The target is a nucleotidyltransferase from Thermofilum.

Target sequence: MEWVDQRTLKTSKRLNELDKLLLRFVRILEKYFEYVVTSGYVAILFGRARATEDIDILVKDVDEEKFEEFWKEVTKHFWCLNAETPDVALKLLREDSIRFAMKGEIIPNIELKTCRNVVDFLTISERIKVVFKNNQYIFIPPLEMQIVYKEEVLKSEKDLEDALHLREVFKEKIDEKKLEEYRKAVKSG

Starting minibinder: QDEDEDERIRRLRRFERILERRLRQLERRMRSTDDREERRVLRLRIDGLRRLLRQVRRARAAFRRAQ

Predicted structure:
């Protein structure tokens, strides 16, 4: 795994079925919204040996018209597990979350949430790109934000282990100034 | 193959338990709040979780019948 530029990371990871599901989903999603993939999927992407059913995606600037267009396209191959219509789904997305799976499936599924605070907006604005061997890509939070969020907000045993793993794998690249900046933002938000 | 099915069933059970815990938390909040707007939002979230739970339970039942 290597940095191509300050905000682009290249991986040699072989695509598994979960990766392929995610890539198919975000190719649709990115036509409409800026996003980042968060949570346990990102830690596993960087070599954590644990299973996850958790793919979480954070989006911003979700307006009704764009969401209706997204819904028409995404529901050709996916279905929303917790809402039957785009108007109910948009309300849930703004207040909680919505989940999508491939038609005929329940798991794995992708949880979609909107930005709700300054930390969420900062995370998307400073997102980094991860490029796979086949040139497909996803966006993830800055490494420093992932570490801080796991250490200061989530704090579960898995989250603390994920943070330690990120610190070890990327120790030469972690920017201490960014860690402190993000820690302040997380604590004040 | 049978091990893959067993693993899928275990994942569905784990997901079900997570959803059940979240649903109980929301239901407790619903009973403890008088705020009309909060109650409206909680109703929407609870209905969504109940829909999810029905789908998970249906999927588990289908796996049991296929065995």
């Amino acid at each position: 795994m290597e940095w191509v530029d300050q905000r682009t990371l290249k991986t040699s990871k072989r695509l598994n079925e979960l990766d392929k599901l995610l890539l198919r989903f975000v190719r649709i999603l990115e036509k409409y919204f800026e996003y980042v993939v968060t949570s346990g999927y990102v830690a596993i992407l960087f070599g954590r040996a644990r299973a996850t059913e958790d793919i979480d995606i954070l989006v911003k600037d979700v307006d009704e018209e764009k969401f209706e267009e997204f819904w028409k396209e995404v529901t050709k191959h996916f279905w929303c597990l917790n809402a039957e219509t785009p108007d109910v789904a948009l309300k849930l997305l703004r207040e909680d979350s919505i989940r999508f799976a491939m038609k005929g499936e329940i798991i794995p599924n992708i949880e979609l949430k909107t930005c709700r605070n300054v930390v969420d907006f900062l995370t998307i604005s400073e997102r980094i790109k991860v490029v796979f061997k086949n040139n497909q890509y996803i966006f993830i939070p800055p490494l420093e934000m992932q570490i801080v969020y796991k250490e200061e907000v989530l704090k579960s045993e898995k989250d603390l282990e994920d943070a330690l793993h990120l610190r070890e794998v990327f120790k030469e690249k972690i920017d201490e100034k960014k860690l402190e900046e993000y820690r302040k933002a997380v604590k004040s938000g | 193959q049978d091990e893959d099915e067993d693993e899928r069933i275990r994942r569905l059970r784990r997901f079900e338990r997570i959803l059940e815990r979240r649903l109980r938390q929301l239901e407790r909040r619903m009973r403890s709040t008088d705020d009309r707007e909060e109650r409206r939002v909680l109703r929407l979230r609870i209905d969504g979780l109940r829909r999810l739970l029905r789908q998970v339970r249906r999927a588990r039942a289908a796996f049991r019948r296929a065995q």

All structures and binding changes here are computed predictions, not measurements.

## Variant 1

Which way does the binder edit Arg14Tyr shift affinity?

Result: Sharply downward, the model predicts. Arg14, on the binder's first helix, forms a salt bridge with target Glu53, which neutral tyrosine cannot replace. The variant has no reliable placement on the target, so the cause is uncertain.

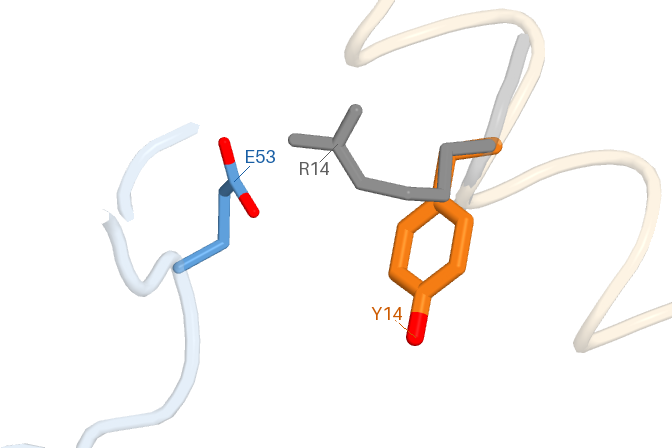
Arg14Tyr overlaid on the earlier pose near Glu53, with the old side chain gray, the new one orange and target residues blue. Only one of the repeated predictions is pictured each time, with dashes for its possible hydrogen bonds; the text counts only contacts that most of the models share.

## Variant 2

Will Leu44Phe let the binder engage the target more strongly?

Result: No, predicted binding is far weaker. Leu44, on the second helix, rests against target Lys91 and Leu92. A rigid aromatic ring may not fit there, though no dependable structure emerges to show it.

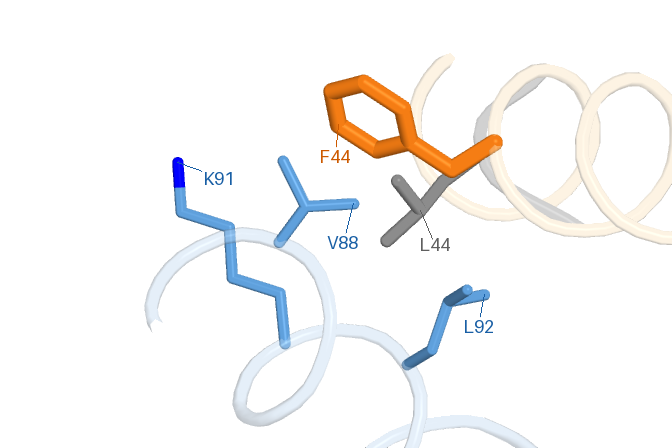
Leu44Phe overlaid on the earlier pose beside target Val88, Lys91 and Leu92.

## Variant 3

Do Arg14Lys, Arg22Gln, Arg45Met and Leu52Gly together hurt binding?

Result: Yes, badly, by prediction. The three arginines form salt bridges with target Glu53, Glu111 and Asp96 respectively, while Leu52 lies against target Leu81, Asn82 and Arg99. The edits strip away charge and hydrophobic surface together. The complex cannot be modelled reliably, and no single edit can be blamed.

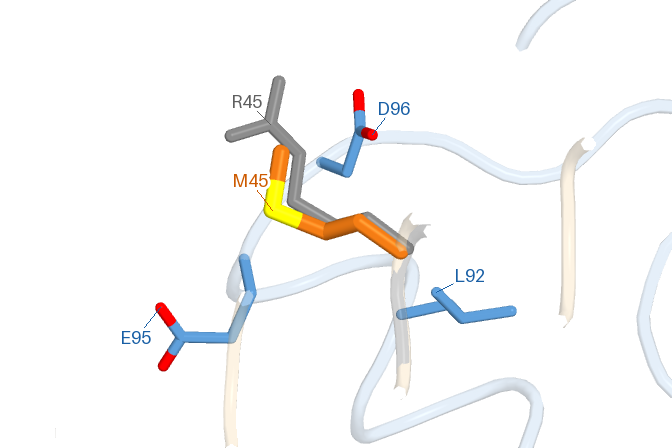
Arg45Met overlaid on the earlier pose near target Leu92, Glu95 and Asp96.

## Variant 4

Which binds more tightly, the best design so far or a variant with Arg8Ser, Leu44Met, Arg51His and Gln55Glu?

Result: The best design so far, by a wide predicted margin. Besides altering Leu44, the edits replace residues that engage the target at Glu105 and Ile107 (Arg8), from Cys80 to Glu84 (Arg51), and at Trp79 (Gln55). With the new arrangement uncertain, their effects cannot be separated.

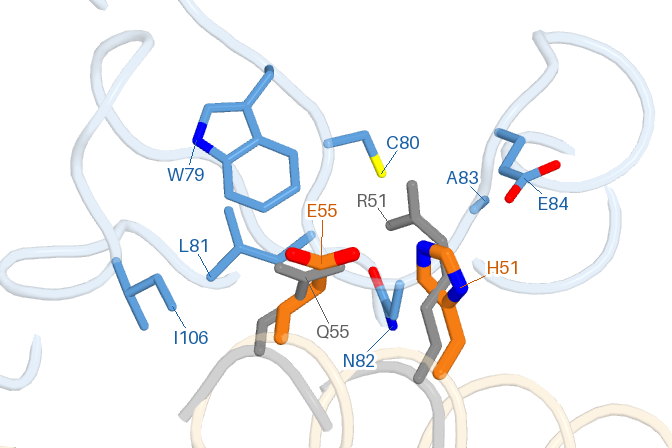
Arg51His and Gln55Glu with target residues Trp79 through Glu84 and Ile106.

## Variant 5

How is binding affected by Arg45Lys?

Result: Positively, in the model, and the edit is kept. On the second helix, Arg45 forms a salt bridge with target Asp96, whereas lysine lies against both Glu95 and Asp96 without one. A flexible positive side chain plausibly suits this acidic patch. However, Arg51 loses its hydrogen bond to target Leu81, and Leu52 its contact with Asn82, so contacts do not fully explain the gain.

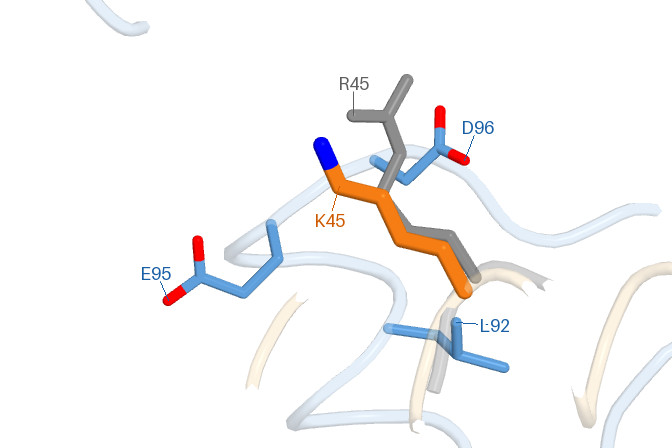
Arg45Lys beside target Leu92, Glu95 and Asp96.

## Variant 6

Which way do Arg14His, Phe15Asp, Val41Lys and Leu52Trp move affinity?

Result: Neither way; predicted affinity is about the same, and the edits are dropped. Position 14 now has no steady contact with either side chain. Phe15 covers target Arg99, Ile106 and Ile107, while aspartate only grazes Ile107. Meanwhile, Lys41 adds a salt bridge to target Glu95, and Trp52 reaches Arg99 and forms a backbone hydrogen bond with Leu81. Gains and losses may cancel.

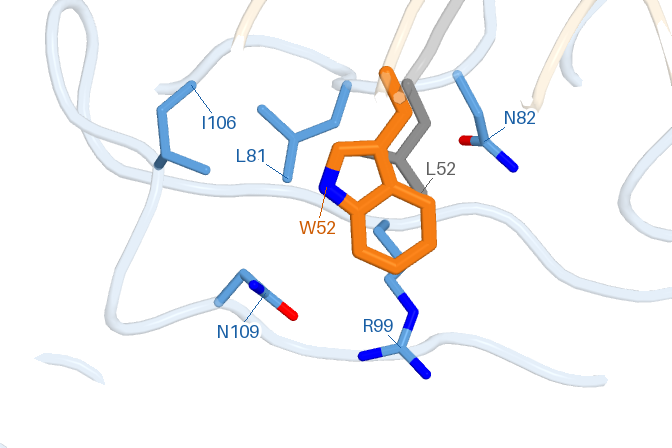
Leu52Trp among target Leu81, Asn82, Arg99, Ile106 and Asn109.

## Variant 7

Will Leu44Met alone strengthen the binder's hold?

Result: No, it is expected to weaken it greatly. Methionine still meets target Lys91 and Leu92, but binder Arg51 loses contact with Asn82 and Ala83. Since phenylalanine also fares poorly, this site probably needs leucine's branched shape as well as its hydrophobicity.

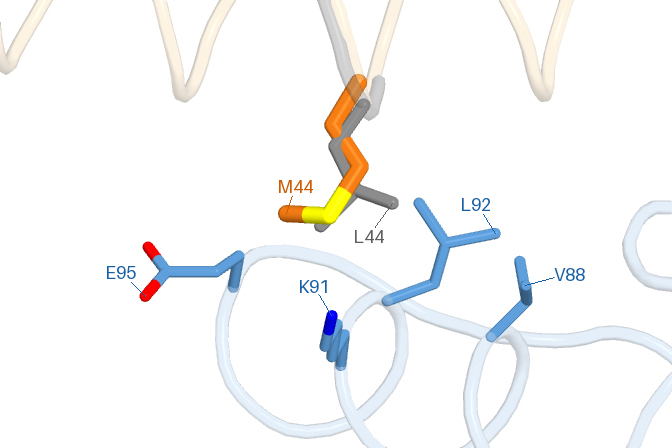
Leu44Met beside target Val88, Lys91, Leu92 and Glu95.

## Variant 8

Does Arg51Leu hurt binding?

Result: No, it is predicted to help, and it joins Lys45 in the best design so far. Leucine gives up the salt bridge to target Glu84 but keeps contact with the loop formed by Asn82, Ala83 and Glu84. A compact nonpolar side chain may cover this loop without the cost of pulling a charge away from water.

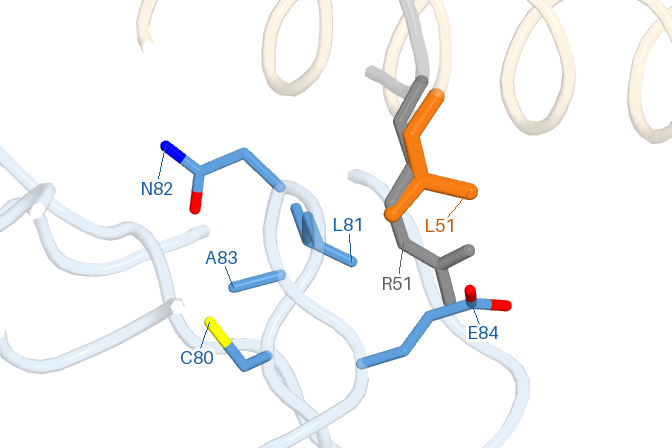
Arg51Leu against the target stretch from Cys80 to Glu84.

## Variant 9

Which binds more tightly, the Arg11Gln variant or the best design so far?

Result: Neither; they look equivalent in the model, so Arg11 stays. On the first helix, glutamine keeps the contact with target Ile107 and trades the Glu53 salt bridge for a hydrogen bond. Binder Arg22 also loses a salt bridge to Asp96. Charge at position 11 appears dispensable.

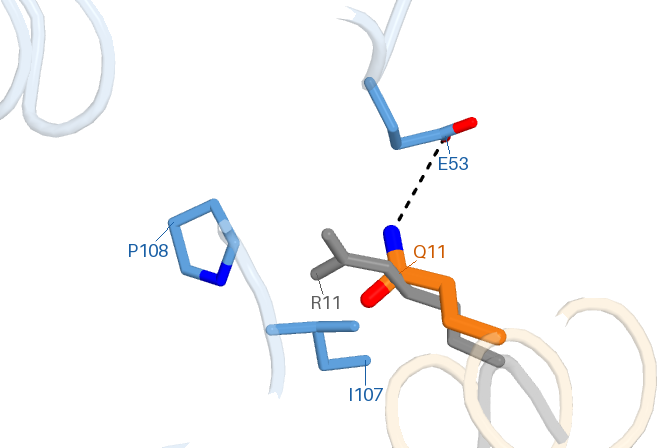
Arg11Gln near target Glu53, Ile107 and Pro108.

## Variant 10

How is binding affected by Arg11Tyr, Leu12Ser, Leu52Pro and Gln55Pro?

Result: Very negatively, by prediction. Tyr11 and Ser12 only brush target Ile107, losing Arg11's bridge to Glu53 and Leu12's hydrophobic contact with Ile106. Pro52 keeps Leu81 but loses Asn82, and Pro55 shifts from Trp79 to Ile106. The prolines may also distort the second helix. New contacts from binder Phe15 and Val56 evidently do not compensate.

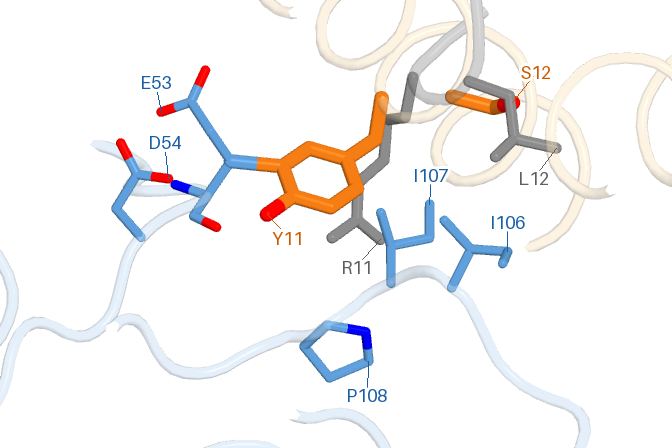
Arg11Tyr and Leu12Ser near target Glu53, Asp54, Ile106, Ile107 and Pro108.

## Variant 11

Which way do Arg11Gln, Gln55Asn, Ala59Lys and Arg60Ile shift affinity?

Result: Upward; predicted affinity rises, and all four are carried forward. Gln11 retains only the Ile107 contact. Asn55 stays against target Trp79 and adds a hydrogen bond to Leu81's backbone. Where Ala59 hardly reaches target Ile106, lysine lies along it and hydrogen-bonds to Gly104's backbone. Position 60 has no steady contact before or after. Since Arg11Gln alone changes little, the new backbone bonds are a plausible, unproven source of the gain.

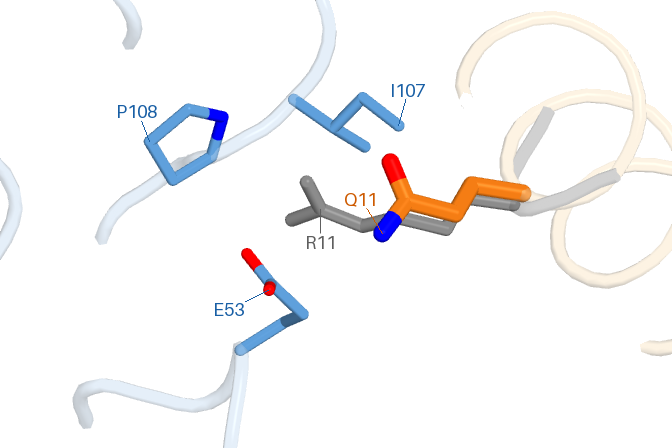
Arg11Gln with target Glu53, Ile107 and Pro108.

## Variant 12

Will Gln1Ser, Arg8Glu, Phe15Met and Val56Ile make the binder engage more strongly?

Result: No, about as strongly in the model, and none is kept. Position 1 stays out of steady contact. Glu8 replaces a salt bridge to target Glu105 with like charges side by side, and Met15 keeps Arg99 but loses Ile106. The larger Ile56 settles against Ile106, which valine only skims, perhaps offsetting those losses.

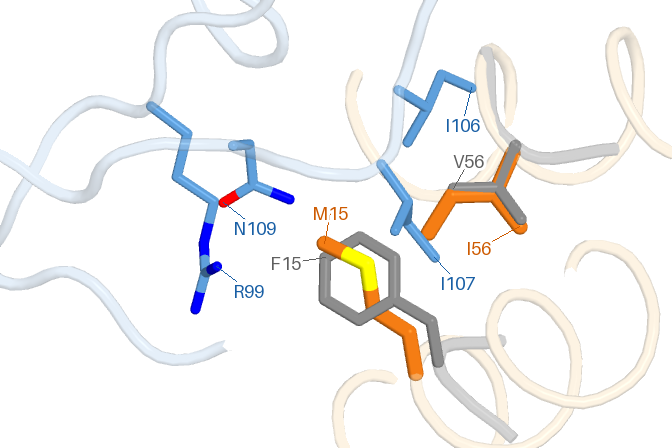
Phe15Met and Val56Ile near target Arg99, Ile106, Ile107 and Asn109.

## Variant 13

Do Arg8Glu, Gln11Met, Arg29Met and Val56Ile hurt binding?

Result: No, predicted binding is essentially unchanged, and they are not adopted. Glu8 again faces target Glu105, and Arg22 loses its bridge to Asp96. Met11 adds contact with Glu53 while keeping Ile107, and Ile56 again meets Ile106. Neither residue at position 29 engages the target steadily. Extra nonpolar contact may balance the poorer charge pairing.

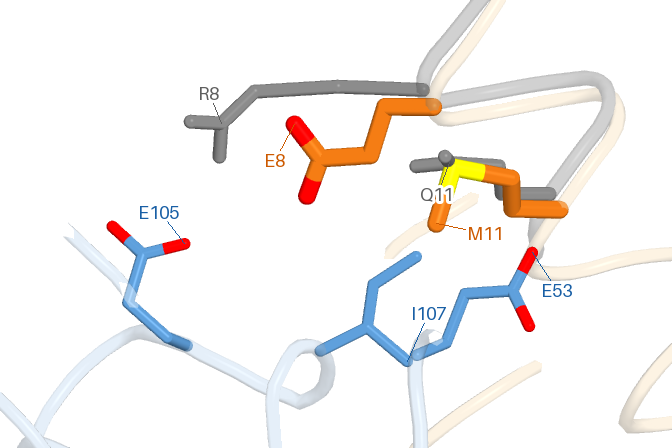
Gln11Met and Arg8Glu near target Glu53, Glu105 and Ile107.

## Variant 14

Which binds more tightly, the Gly48Ala variant or the best design so far?

Result: Neither, the model suggests, so glycine stays. On the second helix, Gly48 scarcely reaches target Asn82 and Leu92. Alanine's methyl group contacts both, apparently fitting the space without adding much.

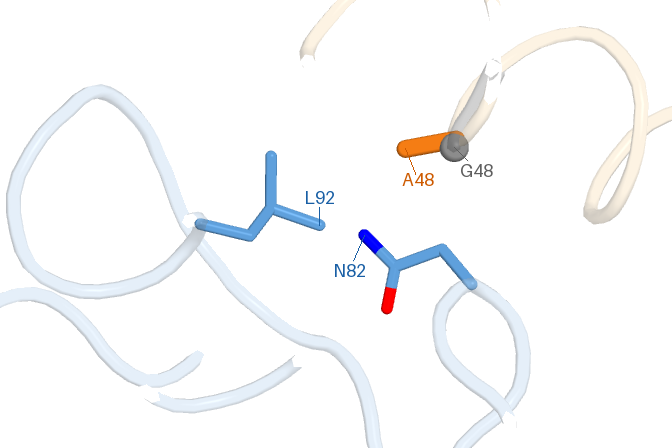
Gly48Ala with target Asn82 and Leu92.

## Variant 15

How is binding affected by Phe15Arg?

Result: Negatively, with a large predicted loss and no trustworthy placement. Phe15, on the first helix, rests against target Arg99 and Ile106. Aspartate and methionine are tolerated here alongside other edits, so repulsion from Arg99 is a likelier cause than loss of the ring alone.

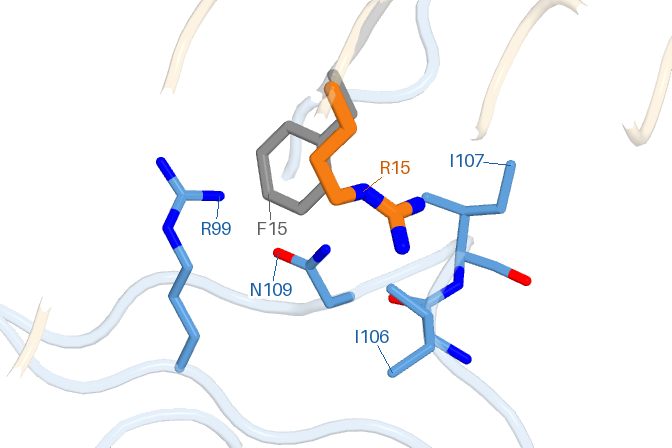
Phe15Arg overlaid on the earlier pose near target Arg99, Ile106, Ile107 and Asn109.

## Variant 16

Which way does Gly48Asn move affinity?

Result: Downward; predicted affinity drops. Asparagine contacts target Asn82 and Leu92 just as alanine does, so the contacts alone do not explain it. Its larger, polar side chain may be crowded or poorly hydrated beside Leu92.

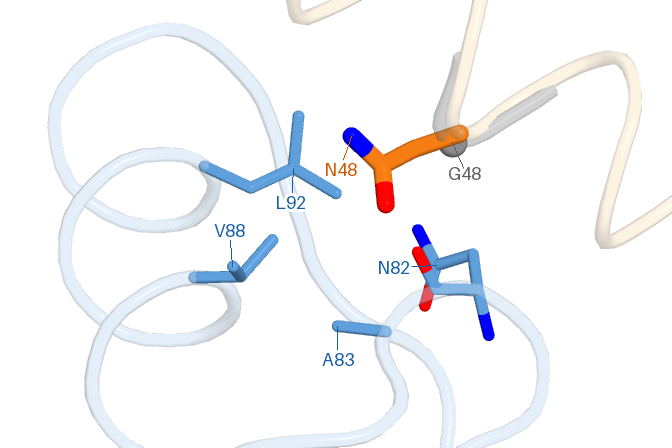
Gly48Asn among target Asn82, Ala83, Val88 and Leu92.

## What the predictions favor

The best design overall is variant 11, carrying Arg11Gln, Arg45Lys, Arg51Leu, Gln55Asn, Ala59Lys and Arg60Ile. Its interface is modelled with confidence, and its predicted binding is far better than the starting design's.

Final sequence: QDEDEDERIRQLRRFERILERRLRQLERRMRSTDDREERRVLRLKIDGLRLLLRNVRRKIAAFRRAQ

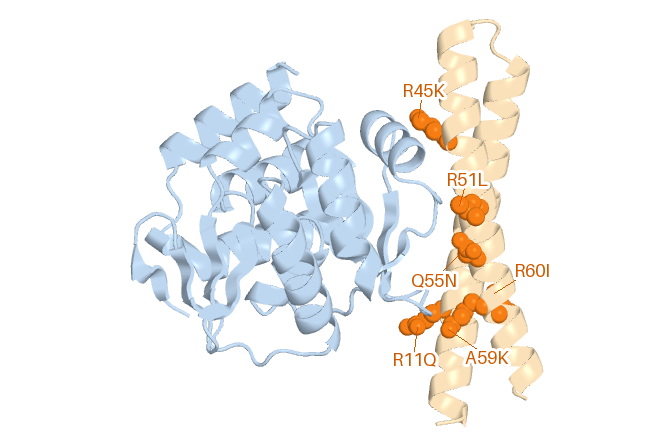
The final complex, with the target pale blue, the binder pale orange and side chains that differ from the start as orange spheres.

On the binder's second helix, the predictions favor leucine at 44 against target Lys91 and Leu92, lysine at 45 beside Glu95 and Asp96, glycine or alanine at 48, and leucine at 51 over Asn82 to Glu84. Leu52 covers target Leu81, while Asn55 and Lys59, favored as part of a group, hydrogen-bond to the target's backbone.

On the first helix, Leu12 and Phe15 provide nonpolar cover around target Ile106, Ile107 and Arg99, while position 11 accepts arginine or glutamine. Salt bridges from binder Arg8, Arg22 and Arg54 complete the interface, though the first two appear expendable.

The predictions argue against phenylalanine or methionine at 44, arginine at 15, asparagine at 48 and, in the starting design, tyrosine at 14. Prolines in the second helix are also suspect, though tested only alongside other edits.